Scientist: The target is a NUDIX domain-containing protein from Streptomycetaceae.

Target sequence: MSDLPSISVSVKAAIIHGGKVLLLSYDDSADGGCFHYNLPGGKAIEGESLRDAVVRKVRQETGLAVRTVRSMFVMEYVPGQFGKNLGPQHKTQHNFLAEITDGRTAPRFSDPRDPIQLGFEWVPLDQLTTKTLIPQVAPAILAALTDTRDALVDRAQ

Starting nanobody: EVQLVESGGGLVQPGGSLRLSCAASGFIFSDYVMSWVRQAPGKGLEWIGRISYYGYANYNPSLKSLVTISRDNSKNTLYLQMNSLRAEDTATYYCARSDGFGSGGGLDGLDYWGQGTTVTVSS

This is the structural model for those sequences.
């Protein structure tokens, strides 16, 4: 039996509406952390495309209806680069551009609610680099918005 | 193999107290944020709280006055102390390990779960 270690796969969505991106706010300062933001998203499921995982996770974490527009970039978390507070699991995070499909922009908390989540914020893109994201993907989001190519091929030719 | 084994559940009268334990093996326990989650019969999951590597806990605001989460890294054990129990606290209680992403992902970030231990609050 193979015991090769797994690398986890997650998806995140940069939901853009009206020149703003949706961020989720957190405060884990009791854990020695800080106030910070993250994108909505979560783990991909076996048998589900990454683009579909974006739609599912955005619905679960925000209640918003989106479509996946394109892959923007992948971020890798290698153990040791994140210290003990970020854990020892090697991970890839696949970041997608997404857009609202039904005009509803008011998010709601997941059920169950994450104990450290404070809320949500629609952040103007020109203010994005002023926000502390963990991981800090704000520069990568902004760079990817200037390049309209989709980095994900859905099937092999 | 990662294993999480809850114990300490059972029948308790309203107003009573109960301490649950979660024995961890198969990983470096002190490297992980840990959580307690519960599910009442016929209901959805409720995230009780999480505890950092060095022992600080964040709680669901609705439960904060009723529960205390602690850990003993030398014994690879996570604890949940529950006080002033009510019938609505009847549930299966799970411990779970965080996969180490700081925030986000909801319950997806809990990559290994125990089998659960059942608490029944009944007179």

All structures and binding outcomes here are computed predictions, not laboratory measurements.

The first round is G106->S in the binder's CDR3, where the glycine backbone hydrogen-bonds to target E61. What happens?

Colleague: Predicted binding is far weaker, and the variant has no reliable placement on the target. The loop may need glycine's small size or flexibility to reach E61.

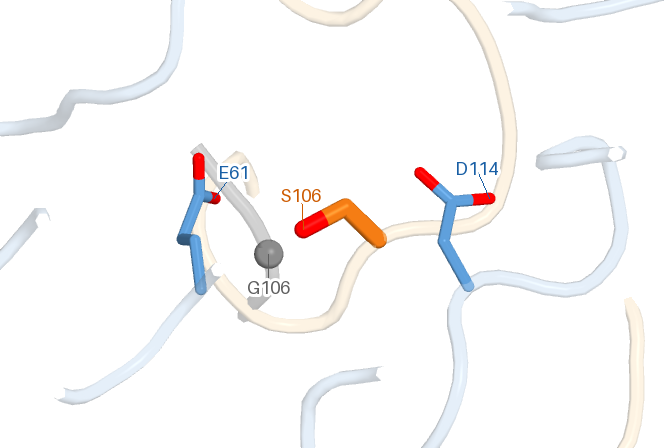
G106->S is overlaid on the parent pose near target E61 and D114, with the old residue gray, the new one orange and target residues blue. The close-ups each come from a single predicted structure, whose polar contacts are dashed; the discussion ignores those that don't recur across predictions.

Scientist: What about S52->T in CDR2? The serine rests against target D31.

Colleague: It ranks far lower, with no trustworthy pose. Threonine keeps the hydroxyl, so serine's exact shape probably matters.

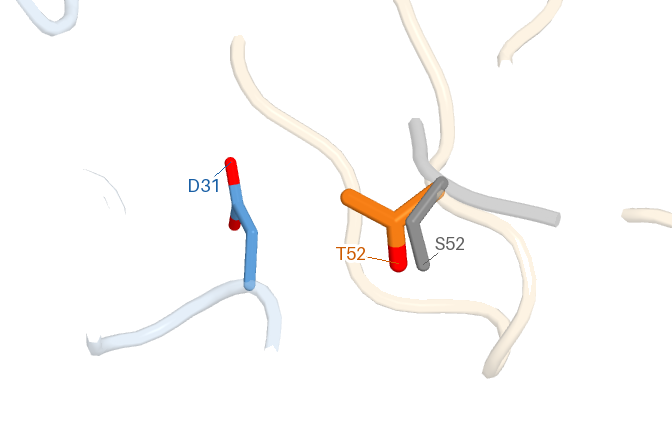
S52->T is shown beside target D31.

Scientist: Next is S30->N + Y32->G in CDR1. S30 has no steady contact, while Y32 lies against target P88.

Colleague: Predicted affinity falls sharply, and the binding geometry is uncertain. Losing the ring against proline is a plausible cause, but neither mutation is tested alone.

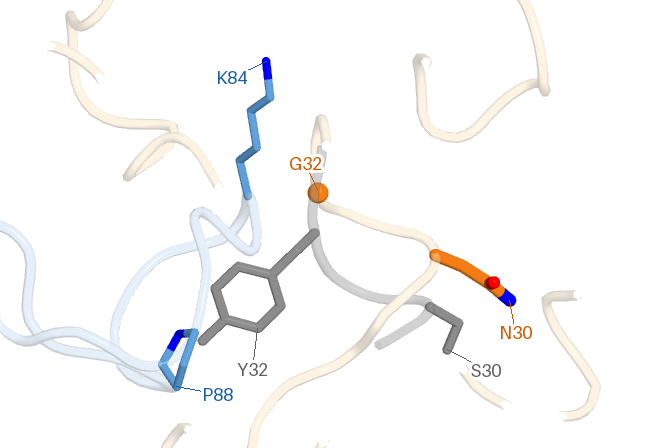
S30->N + Y32->G is shown with target K84 and P88.

Scientist: And S103->W in CDR3? The serine touches target Y26 and H36, hydrogen-bonds to H36, and bonds to N38 through its backbone.

Colleague: That ranks lower than the parent sequence. No dependable pose emerges, though tryptophan may be too bulky here.

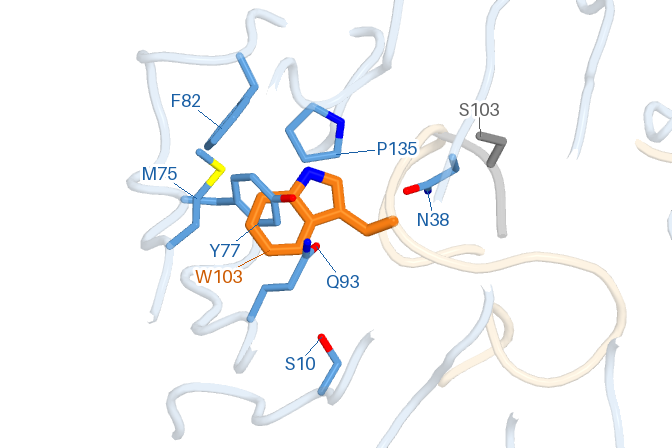
S103->W is overlaid on the parent pose near target N38, Y77 and F82.

Scientist: Back at the serine beside target D31, how does S52->Y fare?

Colleague: It is predicted to bind far more weakly, without a settled pose. A large ring presumably cannot copy serine's fit.

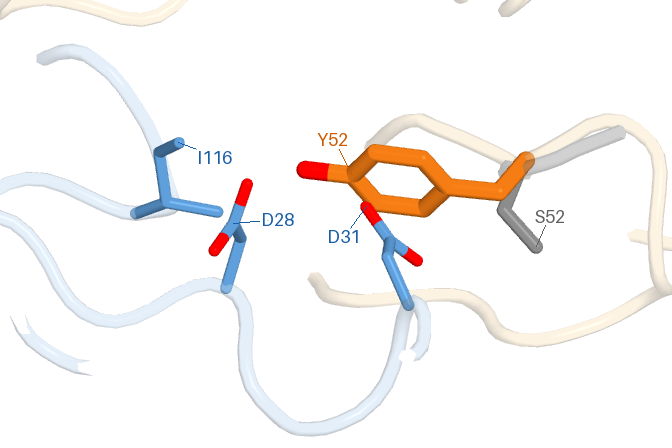
S52->Y is overlaid on the parent pose near target D28, D31 and I116.

Scientist: G104->I changes a CDR3 glycine whose backbone hydrogen-bonds to target Y26. What follows?

Colleague: Predicted affinity falls steeply, and the nanobody cannot be placed with confidence. A branched side chain could crowd the site or distort the loop.

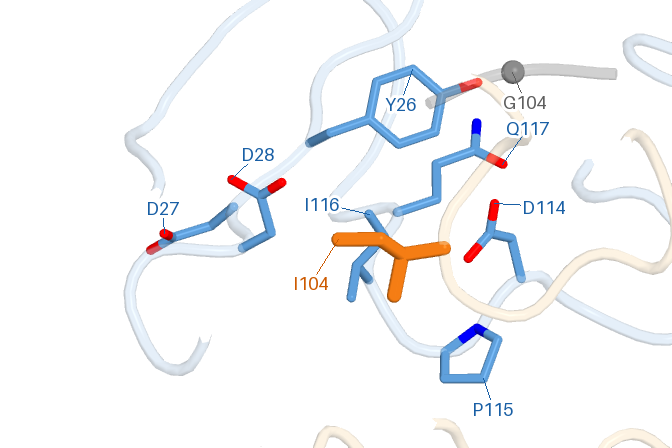
G104->I is overlaid on the parent pose near target Y26, D28 and I116.

Scientist: What does S52->A do at the contact with target D31?

Colleague: It ranks far lower, again with no reliable pose. Since smaller and larger replacements both lose, the position seems to need a hydroxyl on a compact, unbranched side chain.

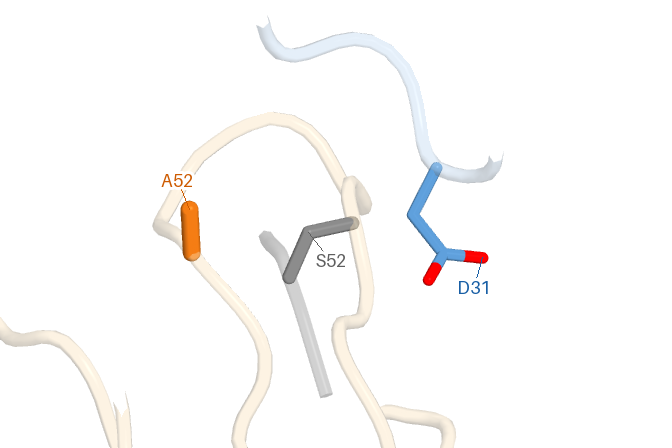
S52->A is shown next to target D31.

Scientist: Then Y59->A in CDR2, where the tyrosine only grazes target P115?

Colleague: This ranks higher and becomes the parent sequence. Alanine also just brushes P115, so the contacts don't explain the gain.

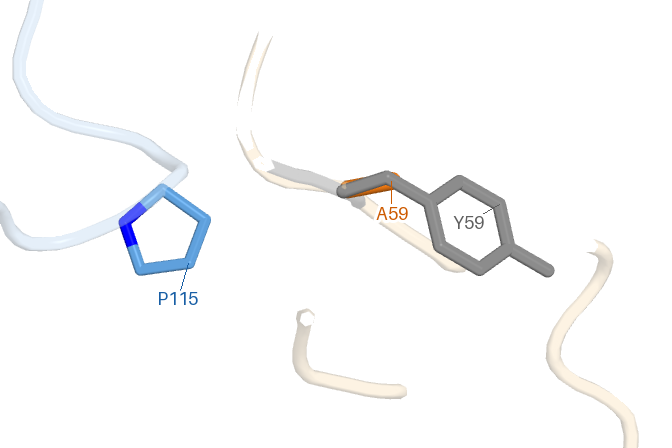
Y59->A is shown with target P115.

Scientist: Now D99->W + F101->Y in CDR3. D99 forms salt bridges with target K43 and K91, and F101 sits against target Y77.

Colleague: Predicted binding is weaker, so neither is kept. W99 contacts target S8, Q89 and K91, while Y101 lies against target L86 and shares a backbone hydrogen bond with it. These contacts may not repay the lost charge pairing, though the two mutations' effects can't be separated.

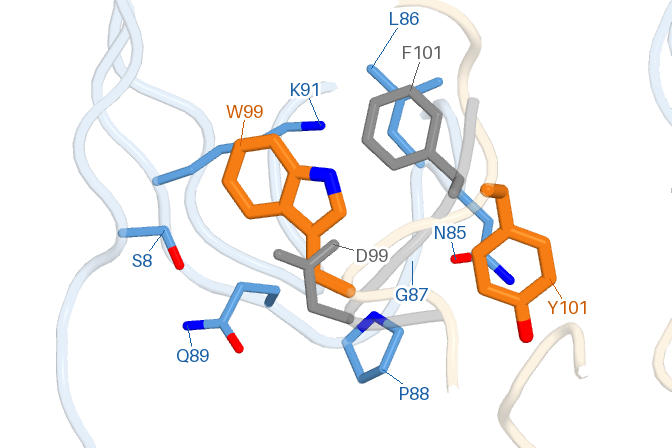
D99->W + F101->Y is shown with target S8, L86, Q89 and K91.

Scientist: How about D108->Y? This CDR3 aspartate touches and hydrogen-bonds to target K43, and forms a salt bridge with K57.

Colleague: The variant ranks far lower and lacks a credible pose. A small acid probably suits these lysines much better than a neutral ring.

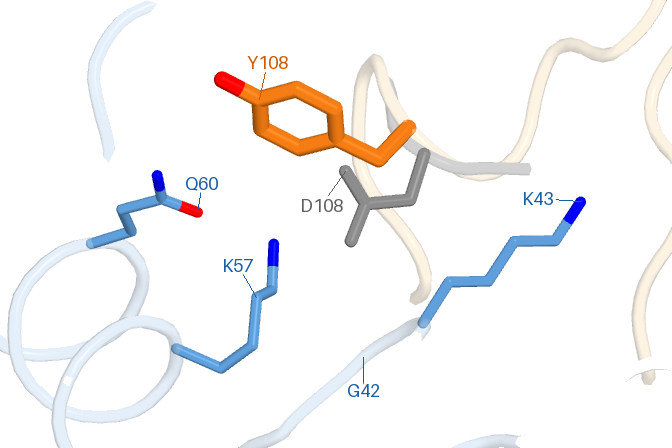
D108->Y is overlaid on the parent pose near target K43 and K57.

Scientist: And G105->S in CDR3? In the current parent sequence, that glycine lightly touches target G41, G42, K57 and E61.

Colleague: Predicted binding is much weaker. Serine still skims G41, K57 and E61. Binder D108 loses its backbone hydrogen bond to target K43, although it gains contact with K57, and binder W47 meets target P112. Even a small side chain may shift the loop unfavorably.

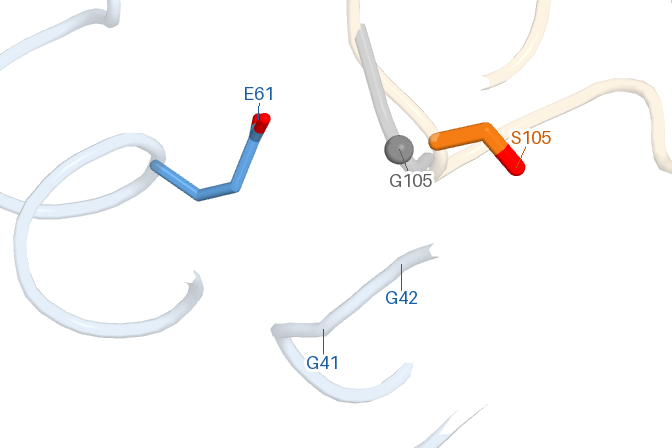
G105->S is shown with target G41, G42 and E61.

Scientist: S103->G removes the side chain from the residue contacting target Y26, H36 and N38. What is the result?

Colleague: Predicted affinity rises, and the mutation joins Y59->A in the parent sequence. G103 hydrogen-bonds to both H36 and N38 through its backbone. Binder D99 gains a backbone bond with target Q89 but loses its K91 salt bridge, and binder F101 leaves target Y77. Given the tryptophan result, less bulk plausibly helps the main chain settle here.

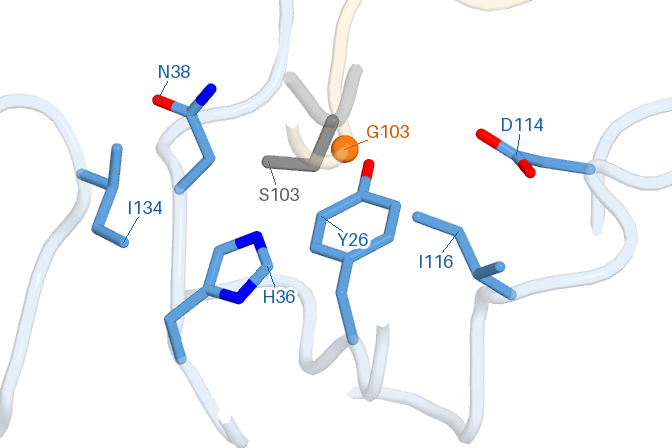
S103->G is shown with target Y26, H36 and N38.

Scientist: Next comes Y54->S + L107->I. Y54 in CDR2 leans on target G32, and L107 in CDR3 on target P112.

Colleague: The variant is predicted to bind more tightly, and both mutations carry forward. S54 hydrogen-bonds to target D31, and I107 keeps the P112 contact. Binder W47 and F101 gain contacts with target R113 and P88 respectively, while binder D99 loses its backbone bond with Q89. Pairing a hydroxyl with the aspartate may help, but neither mutation can take the credit alone.

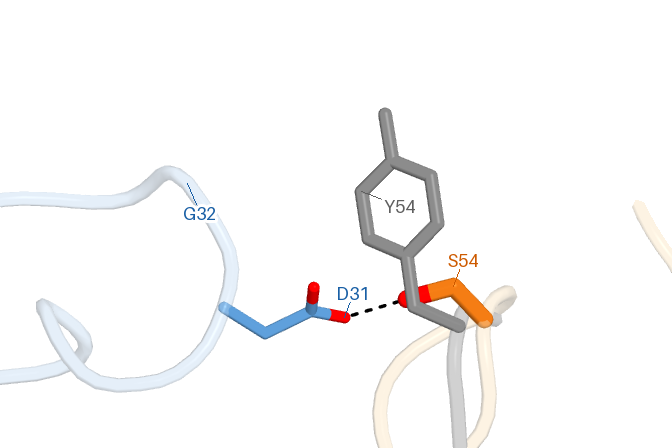
Y54->S is shown with target D31 and G32.

Scientist: What about G105->R? The glycine backbone now hydrogen-bonds to target K57.

Colleague: It ranks far lower. The arginine brings its positive charge close to target K91. Binder D99 loses contact with target Q89, while the binder's own D31 meets target P88. Repulsion may contribute, but neutral serine also loses here, suggesting little tolerance for any side chain.

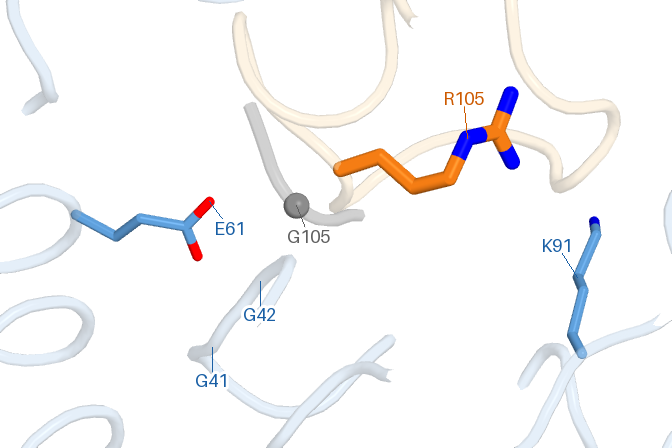
G105->R is shown with target G41, G42, E61 and K91.

Scientist: And G106->Y, at the glycine whose backbone bonds to target E61?

Colleague: Predicted affinity falls a long way, leaving no convincing pose. As with serine, the likely problem is giving up glycine's compactness or backbone freedom.

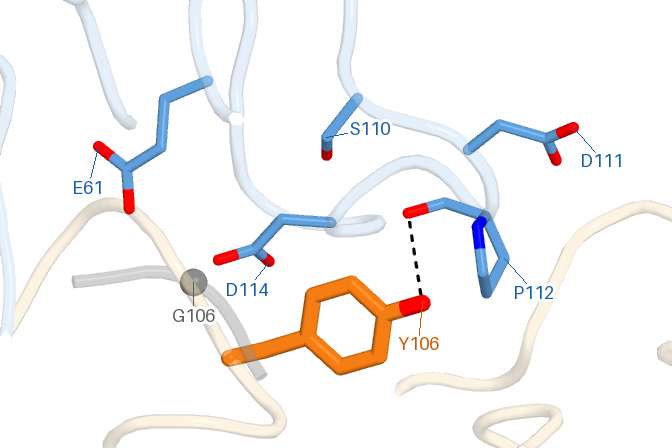
G106->Y is shown with target E61, P112 and D114.

Scientist: A59->Y restores the CDR2 tyrosine where alanine brushes target P115. How does it compare?

Colleague: It ranks about the same, so alanine stays. Tyrosine's contact with P115 is just as marginal. Alanine's earlier advantage may depend on the surrounding sequence.

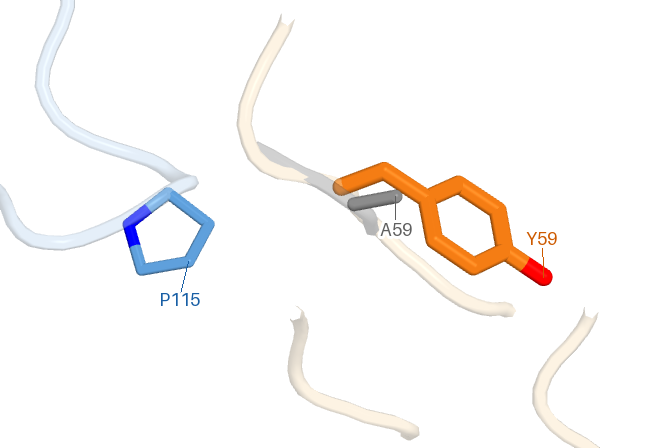
A59->Y is shown beside target P115.

Scientist: What of N58->T in CDR2, where asparagine rests on target I116?

Colleague: Predicted binding is essentially unchanged, and the parent sequence keeps N58. Threonine touches both P115 and I116, suggesting that either modest polar side chain fits.

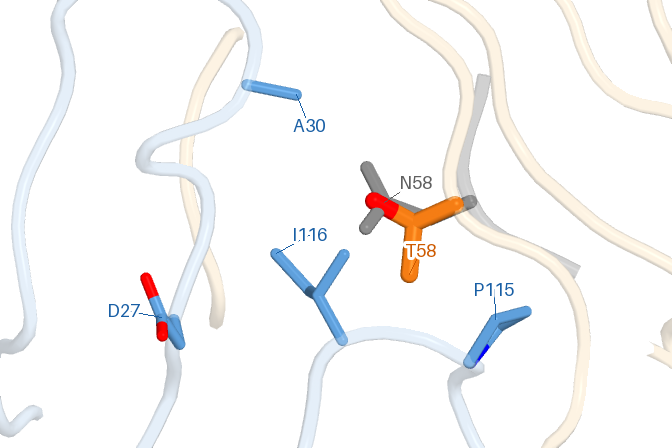
N58->T is shown with target P115 and I116.

Scientist: Which design ranks highest overall?

Colleague: The one carrying Y54->S + Y59->A + S103->G + L107->I. It ranks far higher than the start, with moderate confidence in its predicted interface.

Its sequence is: EVQLVESGGGLVQPGGSLRLSCAASGFIFSDYVMSWVRQAPGKGLEWIGRISYSGYANANPSLKSLVTISRDNSKNTLYLQMNSLRAEDTATYYCARSDGFGGGGGIDGLDYWGQGTTVTVSS

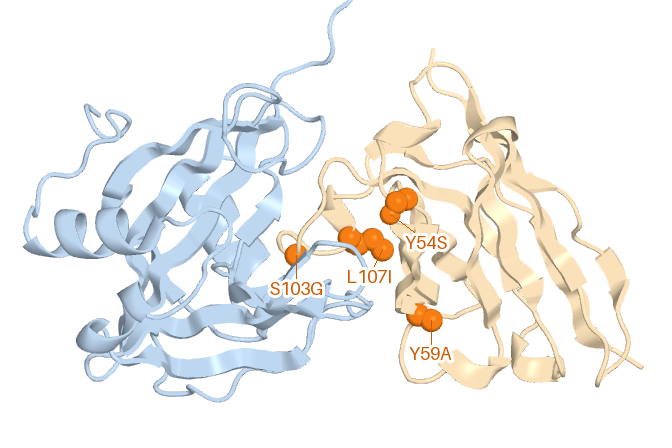
The whole final complex is shown with the target pale blue, the binder pale orange and side chains that differ from the start as orange spheres.

Scientist: So what does this target want from a binder?

Colleague: The predictions favor glycines at CDR3 positions 103 to 106, whose backbone hydrogen-bonds to target H36, N38, Y26, K57 and E61. They also favor acids flanking that run, with D99 pairing with target K43 and K91 in the final complex, and D108 with K57. In CDR2, serine is preferred at 52, and S54 offers target D31 a hydrogen bond, though its benefit is seen only together with I107.

Around these, aromatic and aliphatic side chains cover the target's loops. Binder Y32 and F101 meet P88, Y56 meets A30 and D31, I107 and framework L45 meet P112, and framework W47 spans R113 to P115. That picture rests mainly on modelled contacts, since none of these positions is varied alone.

Binder positions 58 and 59 look more tolerant. The predictions argue against replacing S52, putting bulk at 103, exchanging the CDR3 acids for aromatics, or adding side chains at 104 to 106.